Client: The target is a response regulator from Nocardioides, possibly just one domain of it: MVNTLVVDDDVDVLEFVAALLGRAGHEVTTSVNGLEAFDLLLAEDFDLCVLDHELPGLTGLEIAGAFRESGKTTRFVLVSGLTRLKLEGAEPIHEFVRKPFDPDQFLKIVKELLAT

The starting minibinder is: RRSSFLVNFTRDELESFFEDFIKSVDESLSASKKLEDFLKFIKKRLGVDELSDENRRLALVFFADQMPERRQ

Backbone model:
């Protein structure tokens, strides 16, 4: 139903987020690096992409930025365990979620983002 | 480094880089590999080791727009 890409090089986080969204009815594709994610976003249409920022290859902001102006309707959520508050200049992401996060709050944020 | 890093790429400049790049690109490569080669091409053309964060972002945005290999 909701076609979602989850990208995180931490397999435990990747599996947790994928399971959480899968239980919420998302069809989840996973990737562990930014270059693979870039290829997937070009090849498939996703409604949502949940990105860790610190990825091998391309960063989460670089990926979101590359696709924000491409005519895709994909919503981007950046999830980061680091205390990074620098979302300056172009704002390529739609939401920022800090790790660790409350699963119920995360799902609410995603649901509200997709309703817009 | 100095003036190139202070001036953001225009779309016309990116189009010119891309037009020259595609003359020698290996079309069998994945889009992400072509992207890596495109960034290397730009750096070589400019004689720099690195692009500024903003110019890297502008090149990525431009490149993604040029590579419509999605299912649609």
């Amino acid at each position: 139903m909701v076609n979602t890409l989850v990208v995180d090089d931490d397999v435990d986080v990747l599996e947790f987020v994928a399971a959480l969204l899968g239980r919420a009815g998302h069809e989840v594709t996973t990737s562990v690096n930014g270059l693979e994610a870039f290829d997937l976003l070009l090849a498939e249409d996703f409604d949502l992409c949940v990105l860790d920022h610190e990825l091998p290859g391309l960063t989460g902001l670089e990926i979101a930025g590359a696709f924000r102006e491409s005519g895709k309707t994909t919503r981007f959520v950046l999830v980061s365990g680091l205390t990074r508050l620098k979302l300056e200049g172009a704002e390529p992401i739609h939401e920022f979620v800090r790790k660790p996060f409350d699963p119920d709050q995360f799902l609410k944020i995603v649901k509200e983002l997709l309703a817009t | 480094r100095r003036s190139s890093f202070l001036v953001n790429f225009t779309r016309d400049e990116l189009e010119s880089f891309f037009e020259d790049f595609i003359k020698s690109v290996d079309e069998s490569l994945s889009a992400s590999k072509k992207l890596e080669d495109f960034l290397k091409f730009i750096k070589k053309r400019l004689g720099v080791d690195e692009l500024s964060d903003e110019n890297r972002r502008l090149a990525l945005v431009f490149f993604a727009d040029q590579m419509p290999e999605r299912r649609q």

Consultant: All the structures here, and all the verdicts on binding drawn from them, are computed rather than measured.

Client: What does S32N do to the binder?

Consultant: It ranks worse than the starting design. The binder's Ser32, in its second helix, rests against the target's Leu35 and hydrogen-bonds to Asp39 through both backbone and side chain. With asparagine, the prediction cannot place the binder reliably. The longer amide may not fit where the small hydroxyl does.

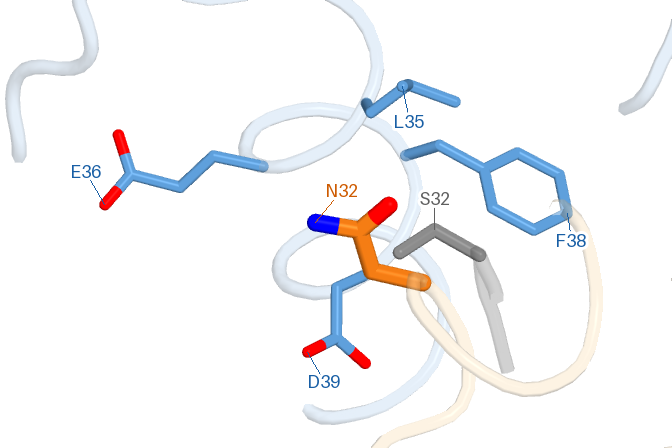
S32N beside the target's Leu35, Phe38 and Asp39, with the old side chain gray, the new one orange and target residues blue. Each close-up shows one of several predicted models, with close polar atoms joined by dashes; the description keeps to bonds found in a majority of the models.

Client: And S32T/E69L?

Consultant: This candidate also scores below the start. Threonine keeps a hydroxyl but adds a methyl group, which could crowd the approach to the target's Asp39. The binder's Glu69, in its third helix, has no steady contact to lose. The binding arrangement becomes uncertain, and neither mutation can be singled out.

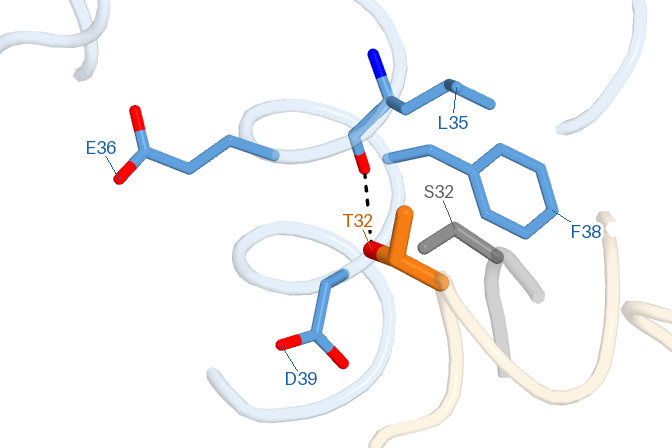
S32T with the target's Leu35, Phe38 and Asp39.

Client: How does M67I/Q72D fare?

Consultant: It comes out about level, so the start remains the running best. The binder's Met67 lies against the target's Leu42, which the shorter isoleucine only grazes. Position 72, at the binder's tail, makes no lasting contact as either residue. A salt bridge appears between the binder's Arg57 and the target's Glu69, perhaps offsetting the looser packing.

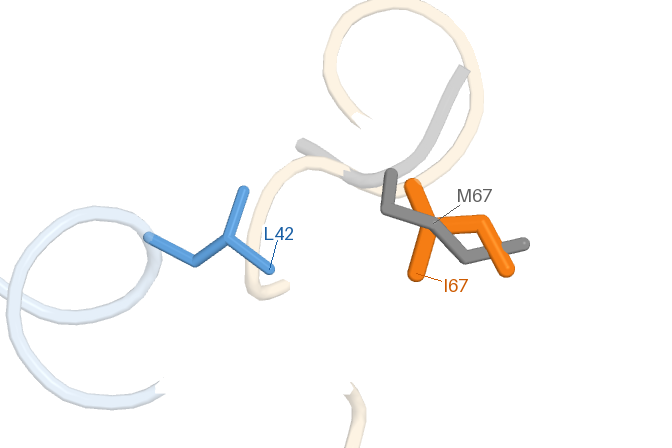
M67I next to the target's Leu42.

Client: What about R57I/F63Y?

Consultant: That pair is expected to hurt. Both sit in the binder's third helix, where Arg57 has no regular partner and Phe63 meets the target's Phe38. Tyrosine would bring a polar hydroxyl to that aromatic contact, a possible cost, but the modelled complex is too uncertain to show which mutation matters.

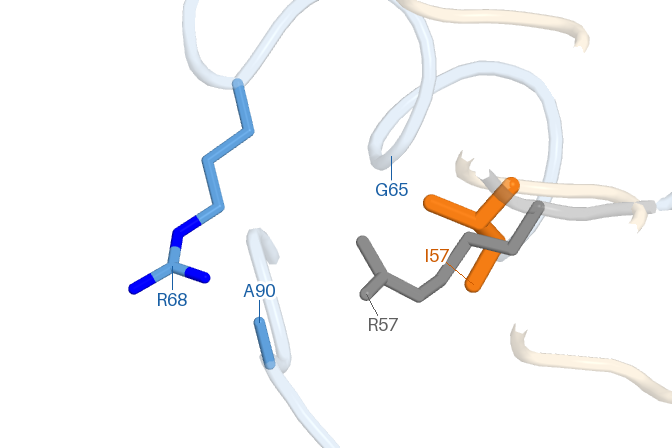
R57I near the target's Gly65, Arg68 and Ala90.

Client: What happens with R57M?

Consultant: It comes out far ahead in the prediction and becomes the running best. Where arginine makes no steady contact, methionine settles against the target's Glu62 and Gly65. The binder's Leu60 and Val61 also gain contact with the target's Ala66, and Val61 reaches Arg68. Glycine leaves an open spot on a helix surface, and a slender, flexible, uncharged side chain plausibly fills it and lets the two helices sit closer.

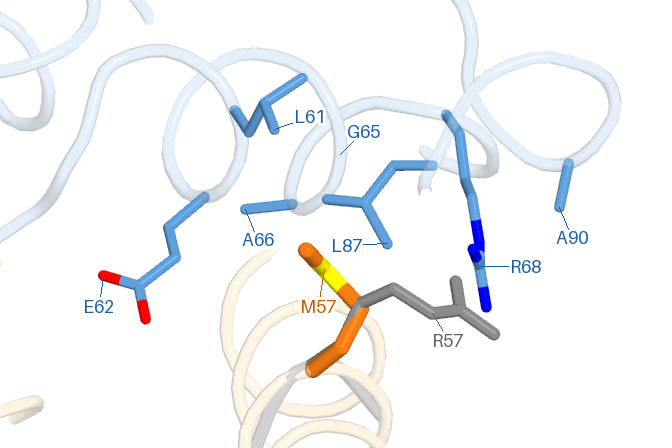
R57M among the target's Leu61, Glu62, Gly65, Ala66 and Arg68.

Client: With Met57 carried forward, how does E36P/L60A compare?

Consultant: It ranks far lower, and no dependable binding position emerges. In the running best, the binder's Glu36 touches the target's Leu35, while Leu60 spans the target's Leu58, Glu62 and Ala66. Proline could disrupt the second helix, and alanine is probably too short to cover that patch. Either could account for the drop.

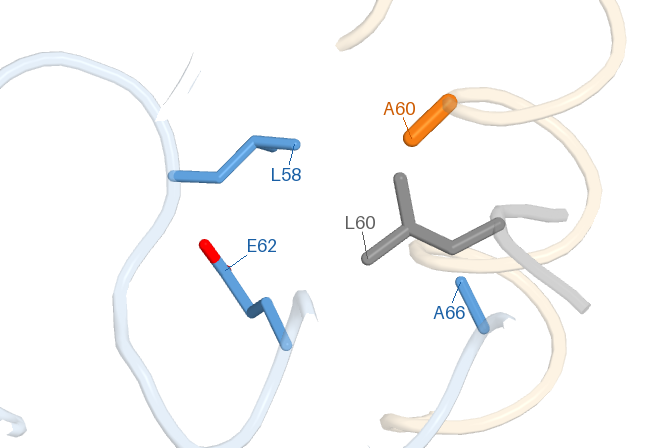
L60A facing the target's Leu58, Glu62 and Ala66.

Client: What does the prediction make of L35M?

Consultant: It scores below the running best. The binder's Leu35, in the second helix, nestles against the target's Phe38 and Leu58, and methionine keeps the same partners, so the contacts don't explain the loss. Leucine's branched, less mobile shape may simply fit better.

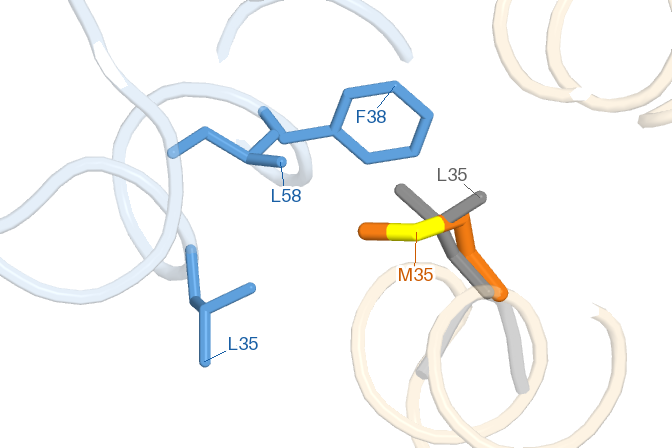
The binder's L35M with the target's Leu35, Phe38 and Leu58.

Client: And M57F?

Consultant: This one falls far behind in the prediction. Phenylalanine still covers the target's Gly65 but loses Glu62, and the binder's Val61 comes away from Ala66 and Arg68. The rigid ring may prop the helices apart, which suggests that this spot needs the right shape as well as a nonpolar surface.

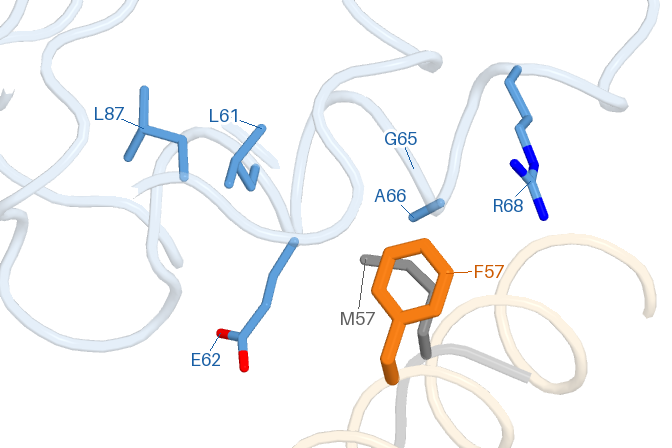
M57F among the target's Leu61, Glu62, Gly65, Ala66 and Arg68.

Client: How does E36K/L60A do?

Consultant: It ranks far worse, with the binder's placement left unresolved. Lysine reverses the charge beside the target's Leu35 but suits a helix, so proline's backbone problem doesn't apply. Suspicion falls on the shared L60A, which trims the side chain covering the target's Leu58, Glu62 and Ala66, though it is not isolated here either.

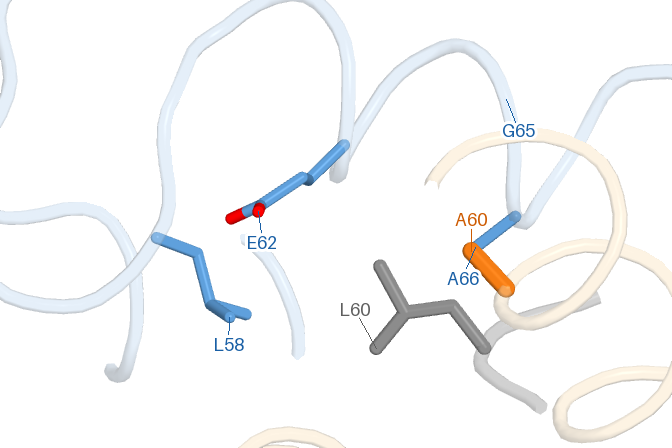
L60A opposite the target's Leu58, Glu62, Gly65 and Ala66.

Client: What is the outcome for A31L/E36V?

Consultant: Together they are expected to hurt badly. Leucine at the binder's position 31, in the second helix, keeps alanine's backbone hydrogen bond to the target's Asp39 and adds contact with Leu42. Valine at 36 still touches the target's Leu35. Those contacts don't account for the fall, although extra bulk at 31 or valine's poor fit to helices might.

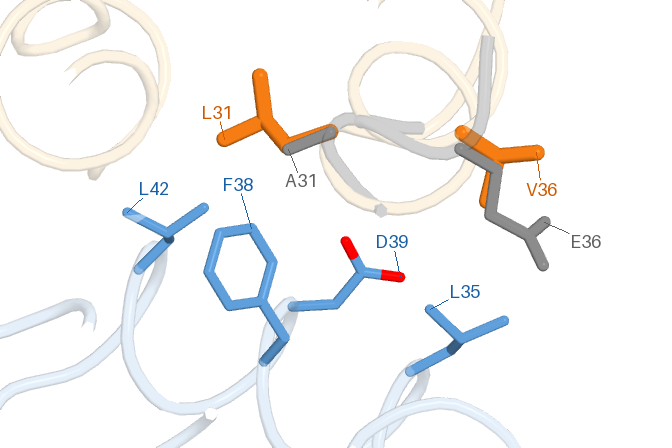
A31L and E36V with the target's Leu35, Phe38, Asp39 and Leu42.

Client: What about F63W?

Consultant: It scores far below the running best. Tryptophan still meets the target's Phe38, as phenylalanine does, but the binder's Leu35 loses touch with the target's Leu58. The larger ring system seems to disturb the neighboring hydrophobic packing.

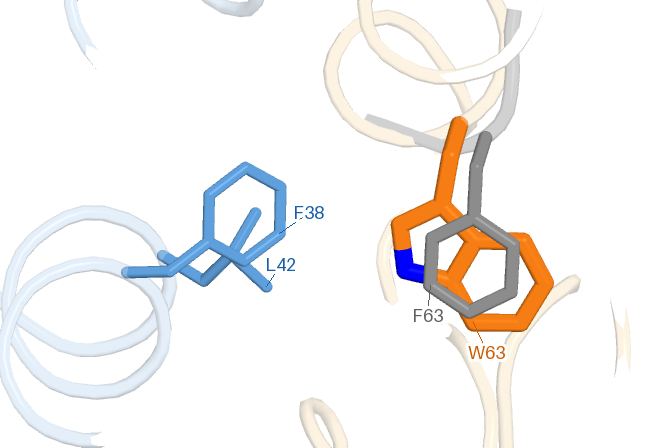
F63W beside the target's Phe38 and Leu42.

Client: Where does E36Y/E69V land?

Consultant: It ranks lower. Tyrosine at the binder's position 36 keeps the contact with the target's Leu35 and adds a hydrogen bond to the backbone of Gly57, in a loop. Valine at 69 gives up glutamate's faint brush with the target's Leu42. So small a loss hardly explains the result, but a new hydrogen bond clearly doesn't guarantee a better prediction.

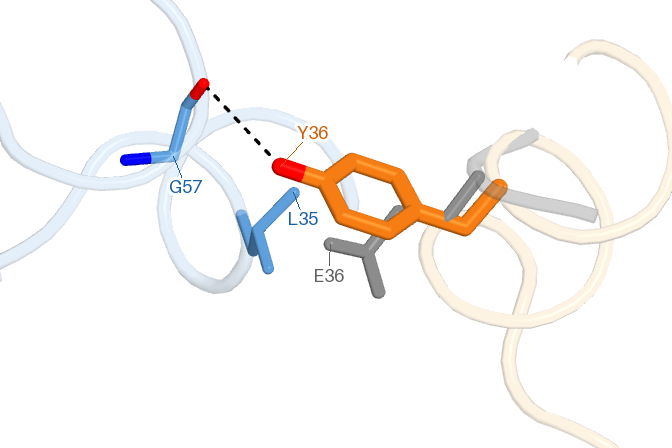
E36Y with the target's Leu35 and Gly57.

Client: And A31Y/L60V?

Consultant: That candidate comes out behind in the prediction. Tyrosine reaches the target's Leu42, but the backbone hydrogen bond from position 31 to Asp39 goes. Valine at 60 holds only the target's Glu62, losing Leu58 and Ala66. The binder's third helix also appears to slip: Met57 trades the target's Gly65 for Leu61, and the binder's Val61 trades Ala66 and Arg68 for Gly65.

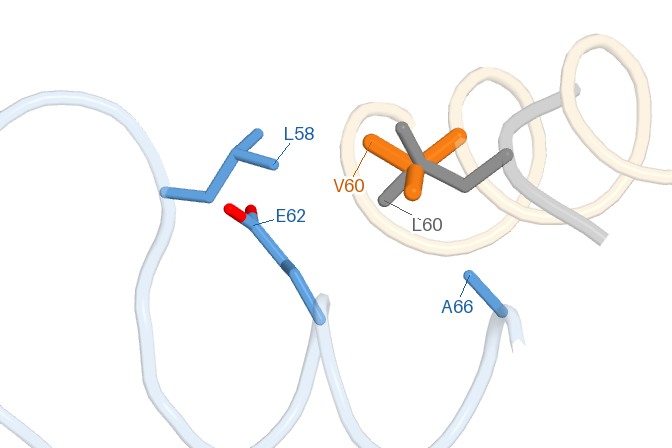
L60V facing the target's Leu58, Glu62 and Ala66.

Client: How does L58D/L60W turn out?

Consultant: It ranks far worse, and the model finds no convincing way to seat it. The binder's Leu58 only skims the target's Arg68. Aspartate might pair with that charge, but it is a weak helix former, and tryptophan may be too large for Leu60's place against the target's Leu58, Glu62 and Ala66. Their effects can't be separated.

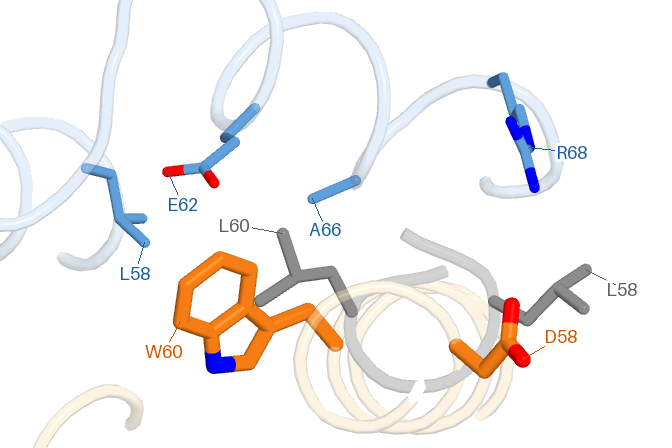
The binder's L60W and L58D near the target's Leu58, Glu62, Ala66 and Arg68.

Client: What does A31Y do by itself?

Consultant: Alone, it scores far below the running best and leaves the complex poorly defined. With Ala31, the binder's backbone comes close enough to hydrogen-bond to the target's Asp39, and a large ring probably hinders that approach. The drop is milder when L60V accompanies it, perhaps because the shifted helix makes room, so these effects need not simply add.

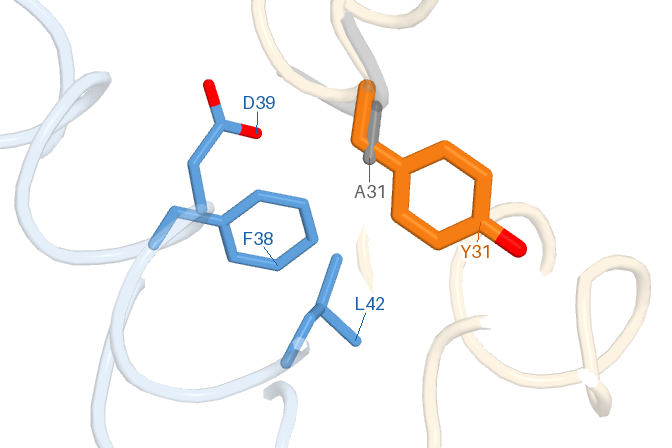
A31Y beside the target's Phe38, Asp39 and Leu42.

Client: What about L35I/M57R?

Consultant: It comes out far behind, without a trustworthy predicted arrangement. Restoring arginine removes the methionine that lies on the target's Glu62 and Gly65, undoing the earlier gain, which may be explanation enough. Isoleucine branches closer to the backbone than leucine and could also fit the target's Phe38 and Leu58 less well, but its share is unknown.

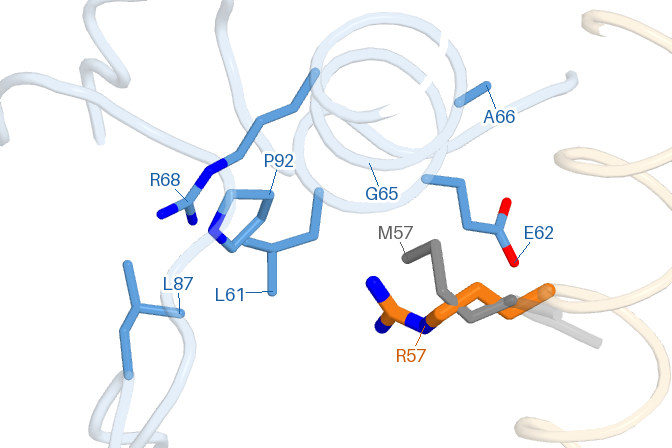
M57R among the target's Leu61, Glu62, Gly65, Ala66 and Arg68.

Client: How does R56Q/F63Y rank?

Consultant: Far lower than the running best, and where the binder sits becomes unclear. Its Arg56, in the third helix, lies along the target's Glu62 and forms a salt bridge that neutral glutamine cannot make. Tyrosine again adds a hydroxyl near the target's Phe38. Both candidates with F63Y rank worse, but each carries another mutation, so the cause stays open.

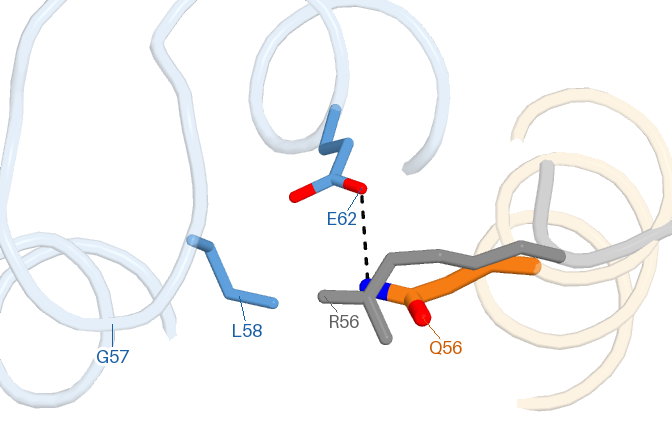
R56Q near the target's Gly57, Leu58 and Glu62.

Client: And P68L/R71M?

Consultant: This pair ranks better and becomes the running best. Pro68 and Arg71, toward the end of the binder's third helix, have no stable contacts. Leucine at 68 now lies against the target's Leu42, Ser70 and Lys72, and methionine at 71 joins it on Leu42. The hydrophobic contact likely gains from this extension, and removing proline may steady the helix, though neither mutation can take the credit alone.

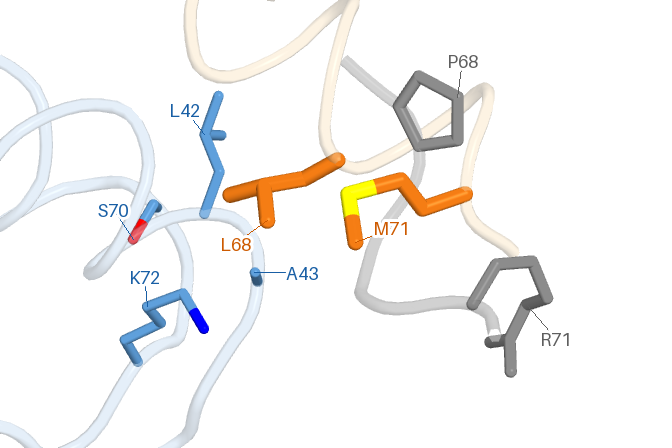
P68L and R71M with the target's Leu42, Ala43, Ser70 and Lys72.

Client: Which design is best overall?

Consultant: The one carrying R57M/P68L/R71M, which ranks far above the start and has a confidently predicted interface: RRSSFLVNFTRDELESFFEDFIKSVDESLSASKKLEDFLKFIKKRLGVDELSDENRMLALVFFADQMLERMQ

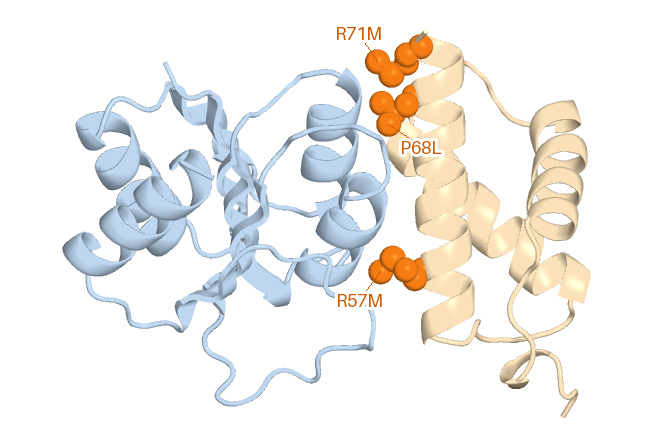
The whole final complex, with the target pale blue, the binder pale orange and the side chains that differ from the start as orange spheres.

Client: So what does this target want from a binder?

Consultant: The predictions favor closely fitted nonpolar side chains across two target helices. Around the target's Phe38 and Leu58, that means the binder's Leu35, Leu60 and Phe63. Along the target's Glu62, Gly65 and Ala66, they favor a flexible methionine at 57, the clearest single gain, supported by Leu60, Val61 and Ala64. The target's Leu42 is best covered by the binder's Met67, Leu68 and Met71.

Polar contacts border this core. The predictions favor a small serine at 32 hydrogen-bonding to the target's Asp39, and the best design keeps Arg56 paired with the target's Glu62 and Glu36 against the target's Leu35. Alanine remains the preferred residue at 31, although its backbone bond is not seen in the final model.

They argue against tyrosine at 31, asparagine at 32, methionine at 35, arginine or phenylalanine at 57, and tryptophan at 63. Shrinking or enlarging Leu60 also looks risky, though that evidence comes only from paired mutations. Here, the predicted gains come from giving idle positions hydrophobic side chains that fit, while leaving the established contacts in place.